Researcher: What surface does the binder cover on this target, a bacterial DUF47 domain-containing protein?

Modeller: It covers a mostly helical face. One stretch is crowded with aspartates and glutamates, and beside it lies a patch of leucines and histidines that leads toward the end of the chain. The structures and outcomes here all come from computer prediction, and none is a laboratory measurement.

Researcher: The target sequence is: MFSLFPQKSIIFDLFEKSAQNVHEGAKALKELFENYQDLSDKVKKIKDLEHLGDDITHQIIDHLAKTFITPLDREDIHRIAQRLDDILDQLDMAANRMLIFGIPQPTNEAKEFSKVLYKSTALLIEAISSLRNLKNHHNILNCCLEIHTQENEADRLMQQAIARLFEEENDAKQIIKWKDIYQILESATDRCEDVADVLNTIIVKHA

The starting binder, a 72-residue minibinder, is: SRRRRRRRRLFNRLARPVEREHRRVQRQVDELSKGDGGGADRRRRRRRRRRLRRRLNPLAQLVLFIKEFVEQ

Modelled complex:
């Protein structure tokens, strides 16, 4: 028996802060695509969120170094922290690409990717907030299923976007730029699924 | 108590193969996540990973079902 009250550990507070911060990043990316003005300011906002997320990740790692007994396997705690940070890193990369490549307007597929990311990161908040009390395992698994549904949409979007890019775009530079941006956006959805995978494993371990 | 220990032993016996399969699938998912080549290889790895991931949730639900069954 680990702890009589596992939901009191600071690790869960830090997980929730990280997940909320990741969702703010997804929200900011969605706003960047939907209202494509003040690009430099919006990219900076996402960079600031990425720095904050990195800080939270370091706090989790520092706490693990100072704590002998943890409410979850240290490997799982580290994986959650790292995979959440990876999502935000990908969001930051996508936003920065819009600025560096001088993209004049986002594509419809990019906007749809941002909606997928907005929904997936909201589901991660719900799943992670439930992690504190593992009696909520049905809710966690349901969130994981919904994240997989969002990944199916992302896969469809990627296929559609690449097909349209090669059919409609004649400028090789534009093809290279958008292929890169789409791959980063799809990778961000993969990182959301990575977190869901860890949560799934935790439920099995603690059954 | 003796009752609780007996239930835990039964759970472990019934759930052990399911937990092993879940761990095996998770390791395969992790392995496919390490390779990040471009083009067709990336797409093929991603499709395999997706297929494997779909198995994780049903396996976890089966473990929880076994727990509920044992605790009745």
């Amino acid at each position: 028996m680990f702890s009589l009250f596992p939901q009191k550990s600071i690790i869960f507070d830090l997980f929730e802060k990280s997940a909320q911060n990741v969702h703010e990043g997804a929200k900011a990316l969605k706003e960047l695509f939907e209202n494509y003005q003040d690009l430099s300011d919006k990219v900076k906002k996402i960079k600031d969120l990425e720095h904050l997320g990195d800080d939270i990740t370091h706090q989790i790692i520092d706490h693990l170094a100072k704590t002998f007994i943890t409410p979850l396997d240290r490997e799982d705690i580290h994986r959650i922290a790292q995979r959440l940070d990876d999502i935000l890193d990908q969001l930051d990369m996508a936003a920065n690409r819009m600025l560096i490549f001088g993209i004049p307007q986002p594509t419809n597929e990019a906007k749809e990717f941002s909606k997928v990311l907005y929904k997936s990161t909201a589901l991660l908040i719900e799943a992670i907030s439930s992690l504190r009390n593992l009696k909520n395992h049905h809710n966690i698994l349901n969130c994981c299923l919904e994240i997989h549904t969002q990944e199916n949409e992302a896969d469809r979007l990627m296929q559609q976007a690449i097909a349209r890019l090669f059919e409609e775009e004649n400028d090789a530079k534009q093809i290279i730029k958008w292929k890169d941006i789409y791959q980063i956006l799809e990778s961000a959805t993969d990182r959301c699924e990575d977190v869901a995978d860890v949560l799934n494993t935790i439920i099995v371990k603690h059954a | 108590s003796r009752r609780r220990r007996r239930r835990r032993r039964l759970f472990n016996r019934l759930a052990r193969p399911v937990e092993r399969e879940h761990r095996r699938v998770q390791r395969q998912v992790d392995e496919l996540s390490k390779g990040d080549g471009g083009g067709a290889d990336r797409r093929r790895r991603r499709r395999r990973r997706r297929r494997l991931r779909r198995r994780l949730n049903p396996l976890a639900q089966l473990v929880l079902f076994i727990k509920e069954f044992v605790e009745q």

How do they fit together?

Modeller: The binder uses two helices. The first runs past the target's T201, V204 and A207. The second presents arginines to the acidic stretch, then continues over the target's L141. Each step makes a substitution in the parent, meaning the best design so far, and is compared with it.

Researcher: The first step is Q61→F, in the binder's second helix. How does it fare?

Modeller: It ranks better and becomes the parent. The glutamine rests against the target's L141, while the phenylalanine touches both L141 and H138. An aromatic ring probably suits this leucine and histidine surface more than a polar amide does. Nearby, the binder's N57 gains a hydrogen bond to the target's N200, and the binder's L56 loses contact with the target's D197.

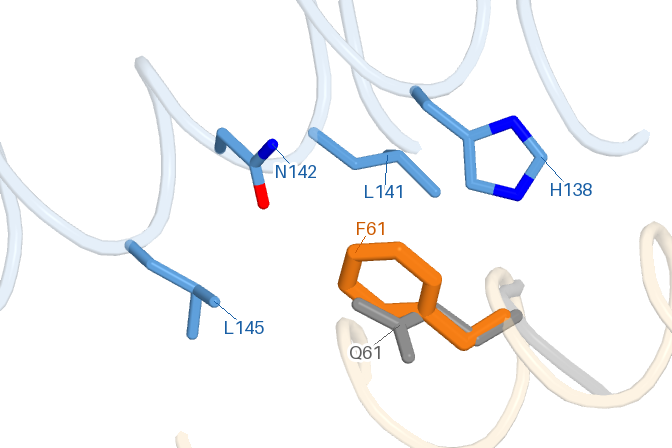
Q61→F beside the target's H138, L141, N142 and L145, with the old side chain in gray, the new one in orange and target residues in blue. The close-ups each come from a single predicted structure, whose polar contacts are dashed; the text counts only contacts that most of the models share.

Researcher: What about its neighbour in the binder, with A60→S?

Modeller: The calculation disfavors it, so alanine stays. Both side chains touch the target's L141, and serine adds a hydrogen bond to the target's N200. A hydroxyl may pay more for leaving water beside a leucine than that bond returns, and serine is also a poorer helix former.

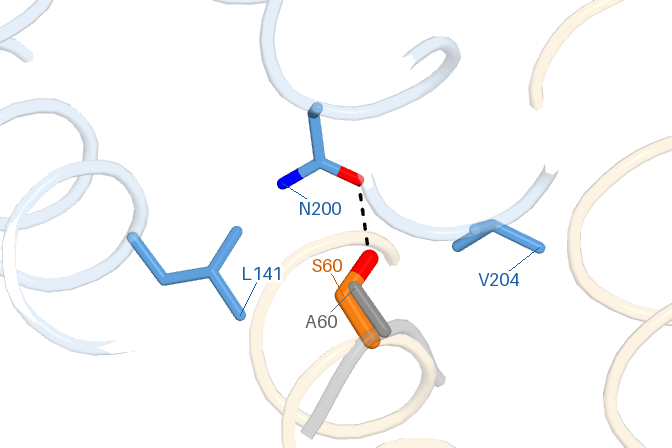
A60→S with the target's L141, N200 and V204.

Researcher: And R53→Y, further back along the same helix?

Modeller: That is inferior by the score and is dropped. The arginine forms salt bridges with the target's E193, D194 and D197. Tyrosine lies against H148, E193 and D197 and hydrogen bonds to D194, but it has no charge to offer. The binder's R49 and R50 pick up bridges to the target's D194 and E193 respectively, which apparently does not make up for a neutral residue amid the acids.

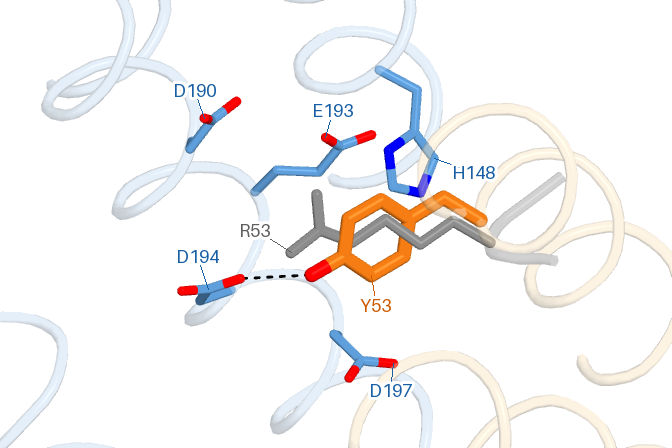
R53→Y among the target's H148, D190, E193, D194 and D197.

Researcher: What does R54→K do in the binder?

Modeller: It ranks about the same, and the parent keeps arginine. The arginine's hydrogen bond to the target's N152 gives way to contact between the lysine and the target's H148. The charge is preserved, and the exchange looks roughly even.

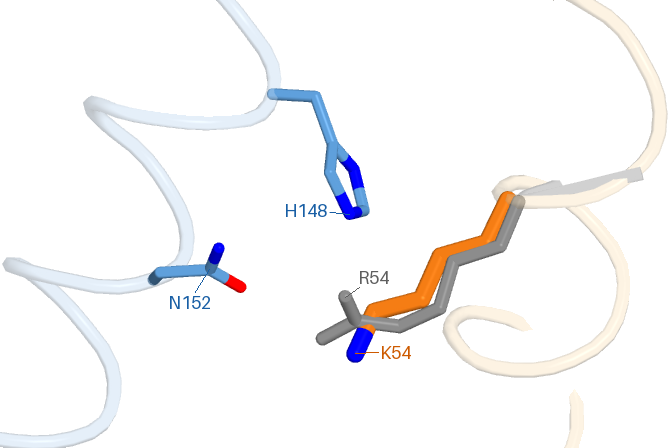
R54→K near the target's H148 and N152.

Researcher: Next is R42→M, early in the binder's second helix.

Modeller: The score is essentially unchanged, so it is not kept. The arginine pairs with the target's E186, whereas methionine finds no consistent partner. The binder's R46 also loses its bridge to the target's D155, while the binder's L56 regains contact with the target's D197. The E186 pairing seems dispensable for position 42, perhaps because R46 reaches the same glutamate.

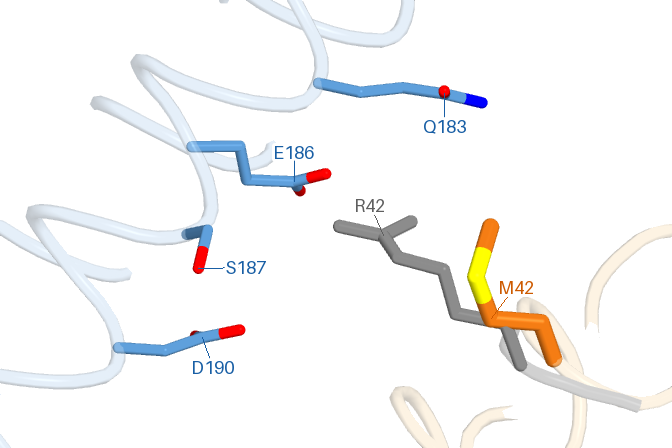
R42→M with the target's Q183, E186, S187 and D190.

Researcher: How about E68→Y, near the binder's C-terminus?

Modeller: The calculation has no preference, and glutamate remains. It only grazes the target's H138, and tyrosine makes no lasting contact. A large ring presumably adds little when it does not settle against the target.

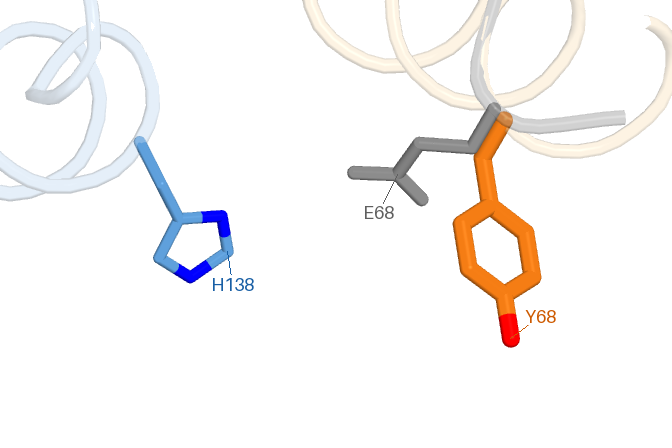
E68→Y near the target's H138.

Researcher: Back at binder position 53, what comes of R53→K?

Modeller: It ranks level with the parent, which stays as it is. Lysine keeps the salt bridges to the target's E193, D194 and D197 and still lies against D197, though less against E193. Elsewhere, the binder's R50 gains a bridge to E193 and its L56 touches D197, while its R42 lets go of the target's E186. Set beside the tyrosine result, this suggests that positive charge matters here more than arginine's particular shape.

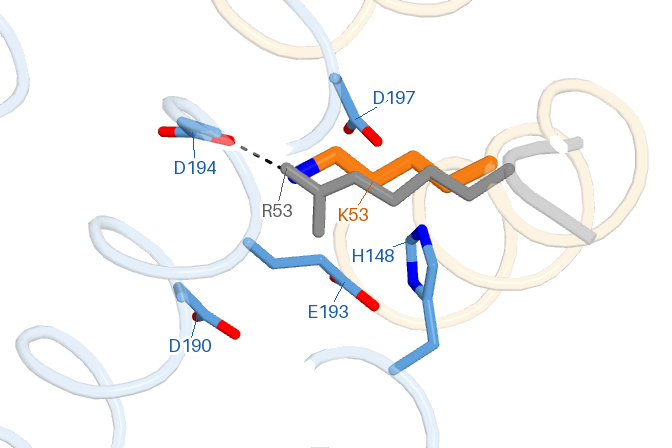
R53→K among the target's H148, D190, E193, D194 and D197.

Researcher: One turn along the binder's helix, there is N57→L.

Modeller: This substitution is superior by the score and is carried forward along with F61. Asparagine hydrogen bonds to the target's N200 and to the backbone of its L141. Leucine gives up those bonds and nestles against L141, C144, L145 and H148. That patch is largely nonpolar, so covering it with a hydrocarbon side chain is probably worth more than the polar links. The binder's H22 also comes to rest against the target's N200.

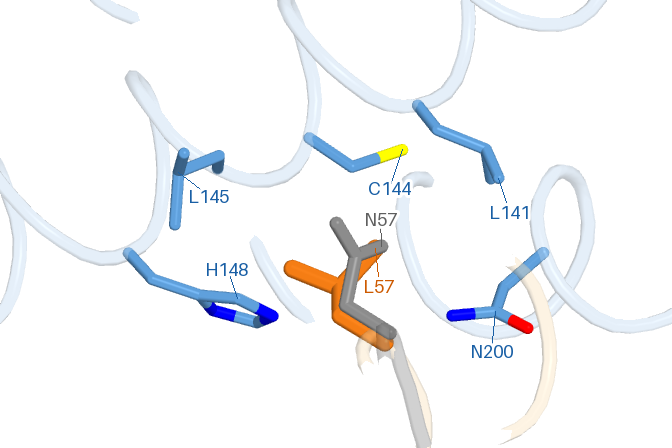
N57→L with the target's L141, C144, L145, H148 and N200.

Researcher: What happens with R46→N in the binder's second helix?

Modeller: The design ranks worse, and arginine is retained. R46 bridges to the target's E151, D155, E186 and D190, and also lies against the last two. Asparagine is short and neutral and holds on to none of them. The binder's R50 loses its hydrogen bond to the target's N152 as well. The likely cost is the loss of a long, charged side chain linking acids from separate parts of the target's sequence.

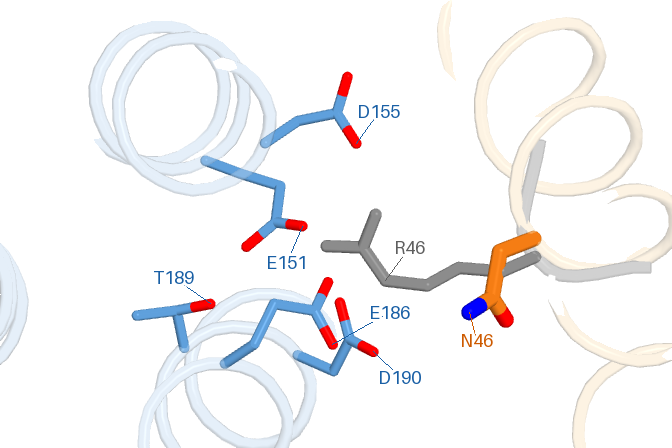
R46→N with the target's E151, D155, E186, T189 and D190.

Researcher: And the binder substitution R49→K?

Modeller: It is favored by the calculation and joins L57 and F61 in the parent. Arginine pairs with the target's D190 but sits near the target's R191, a like charge. Lysine is still near R191, yet it bridges to D194 as well as D190. The binder's R53 also gains D190, while its R46 and R50 lose their bridges to the target's D155. Lysine may fit these aspartates more neatly, though with gains and losses on both sides the contacts do not settle the cause.

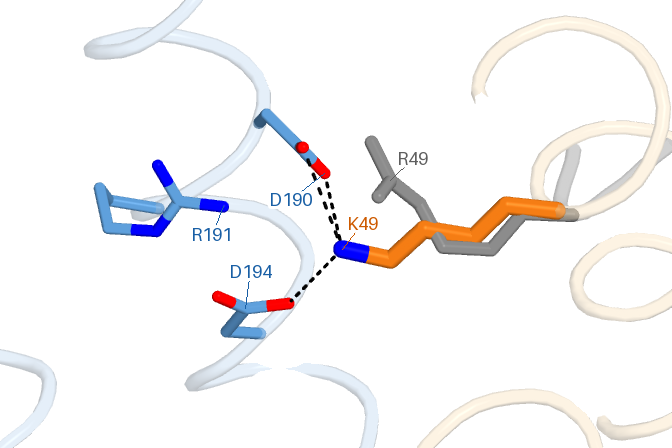
R49→K beside the target's D190, R191 and D194.

Researcher: Over on the binder's first helix, how does D30→E compare?

Modeller: It ties with the parent and is not adopted. Either acid forms a salt bridge with the target's R79, so the extra length seems to make little difference.

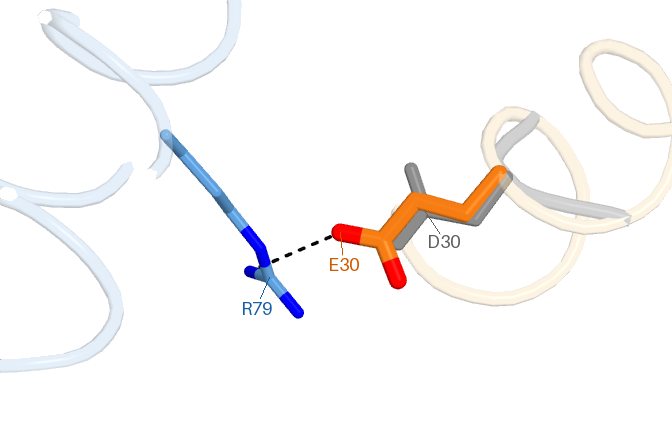
D30→E opposite the target's R79.

Researcher: What about N12→D, in that same helix?

Modeller: The ranking hardly moves, so asparagine stays. Neither side chain has a stable contact with the target, which probably leaves the added negative charge with little to act on.

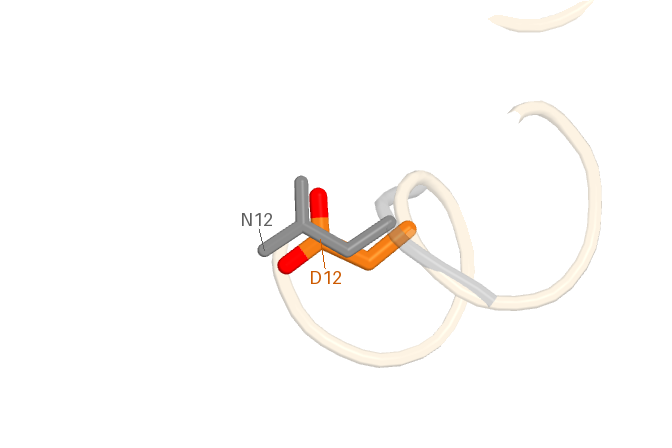
N12→D in the binder, with no target residue close enough to be drawn.

Researcher: Returning to the binder's second helix, what does L64→V give?

Modeller: The two are comparable by the score, and leucine is kept. It touches the target's H137, H138, L141 and I203, whereas the smaller valine reaches only H137. The binder's R54 also loses a hydrogen bond to the backbone of the target's H148. The contacts alone do not explain why these losses cost so little.

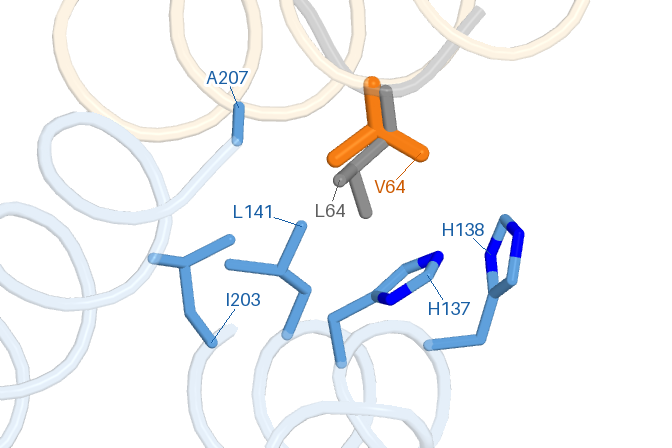
L64→V with the target's H137, H138, L141, I203 and A207.

Researcher: How does F11→M do, early in the binder's first helix?

Modeller: It is disfavored by the calculation, so phenylalanine remains. The ring sits against the target's A207, in a loop at the end of the chain. Methionine does not maintain that contact, and the binder's R8 loses its hydrogen bond to the A207 backbone. The rigid ring may steady this end of the interface in a way that a flexible side chain cannot.

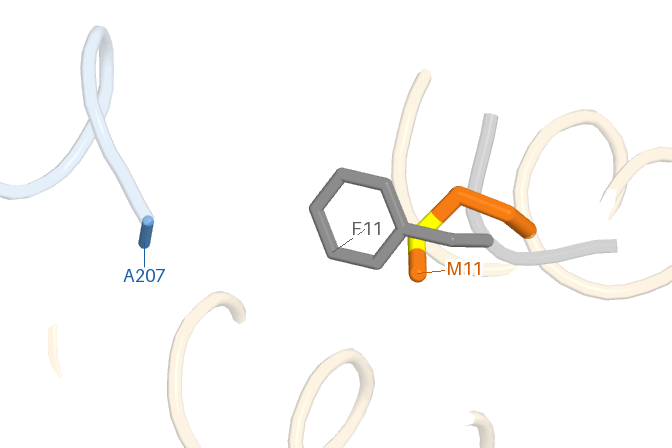
F11→M near the target's A207.

Researcher: And L64→Q in the binder?

Modeller: That ranks worse, and the parent is unchanged. Glutamine touches the target's H137 and H138 and hydrogen bonds to H137, but it loses leucine's contacts with L141 and I203. The binder's L57 gains contact with the target's H148. Valine also gives up L141 and I203 without a clear penalty, so the trouble more plausibly lies in bringing a polar amide beside those nonpolar residues.

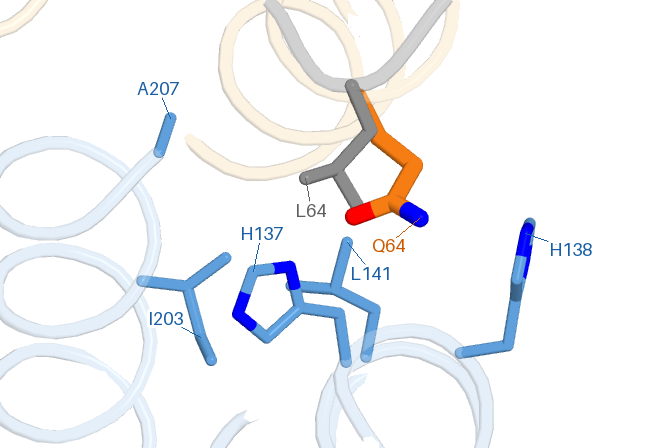
L64→Q with the target's H137, H138, L141, I203 and A207.

Researcher: Which design is the best overall?

Modeller: The one carrying Q61→F, N57→L and R49→K. It ranks far better than the start, and its interface is predicted with confidence, though whether it really binds is unknown.

Its sequence is: SRRRRRRRRLFNRLARPVEREHRRVQRQVDELSKGDGGGADRRRRRRRKRRLRRRLLPLAFLVLFIKEFVEQ

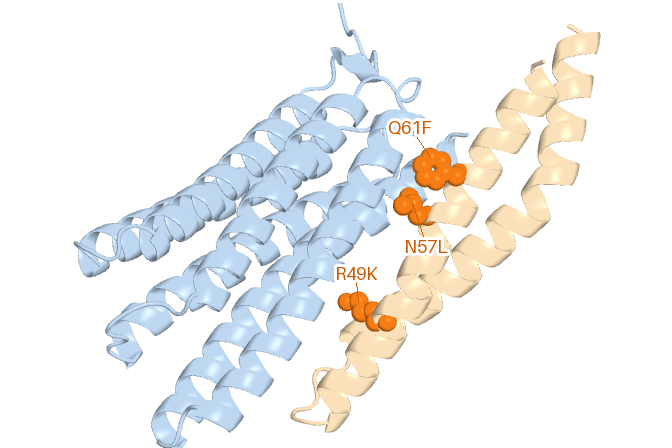
The whole final complex, with the target in pale blue, the binder in pale orange and the side chains that differ from the start as orange spheres.

Researcher: So what does this target want from a binder?

Modeller: The predictions favor nonpolar side chains over the patch around the target's L141. In the binder that means leucine at 57, phenylalanine at 61, alanine at 60, and leucine or valine at 64. Over the acidic stretch, they favor long, positive side chains: arginine at binder position 46, lysine at 49, and either at 53. On the first helix, they favor keeping phenylalanine at 11 against the target's A207.

Binder positions 12, 30, 42, 54 and 68 tolerate the substitutions tried, with no predicted gain. The calculation weighs against removing the charge at 46 or 53, replacing the ring at 11 with methionine, and placing a polar group at 60 or 64, even when it makes a new hydrogen bond.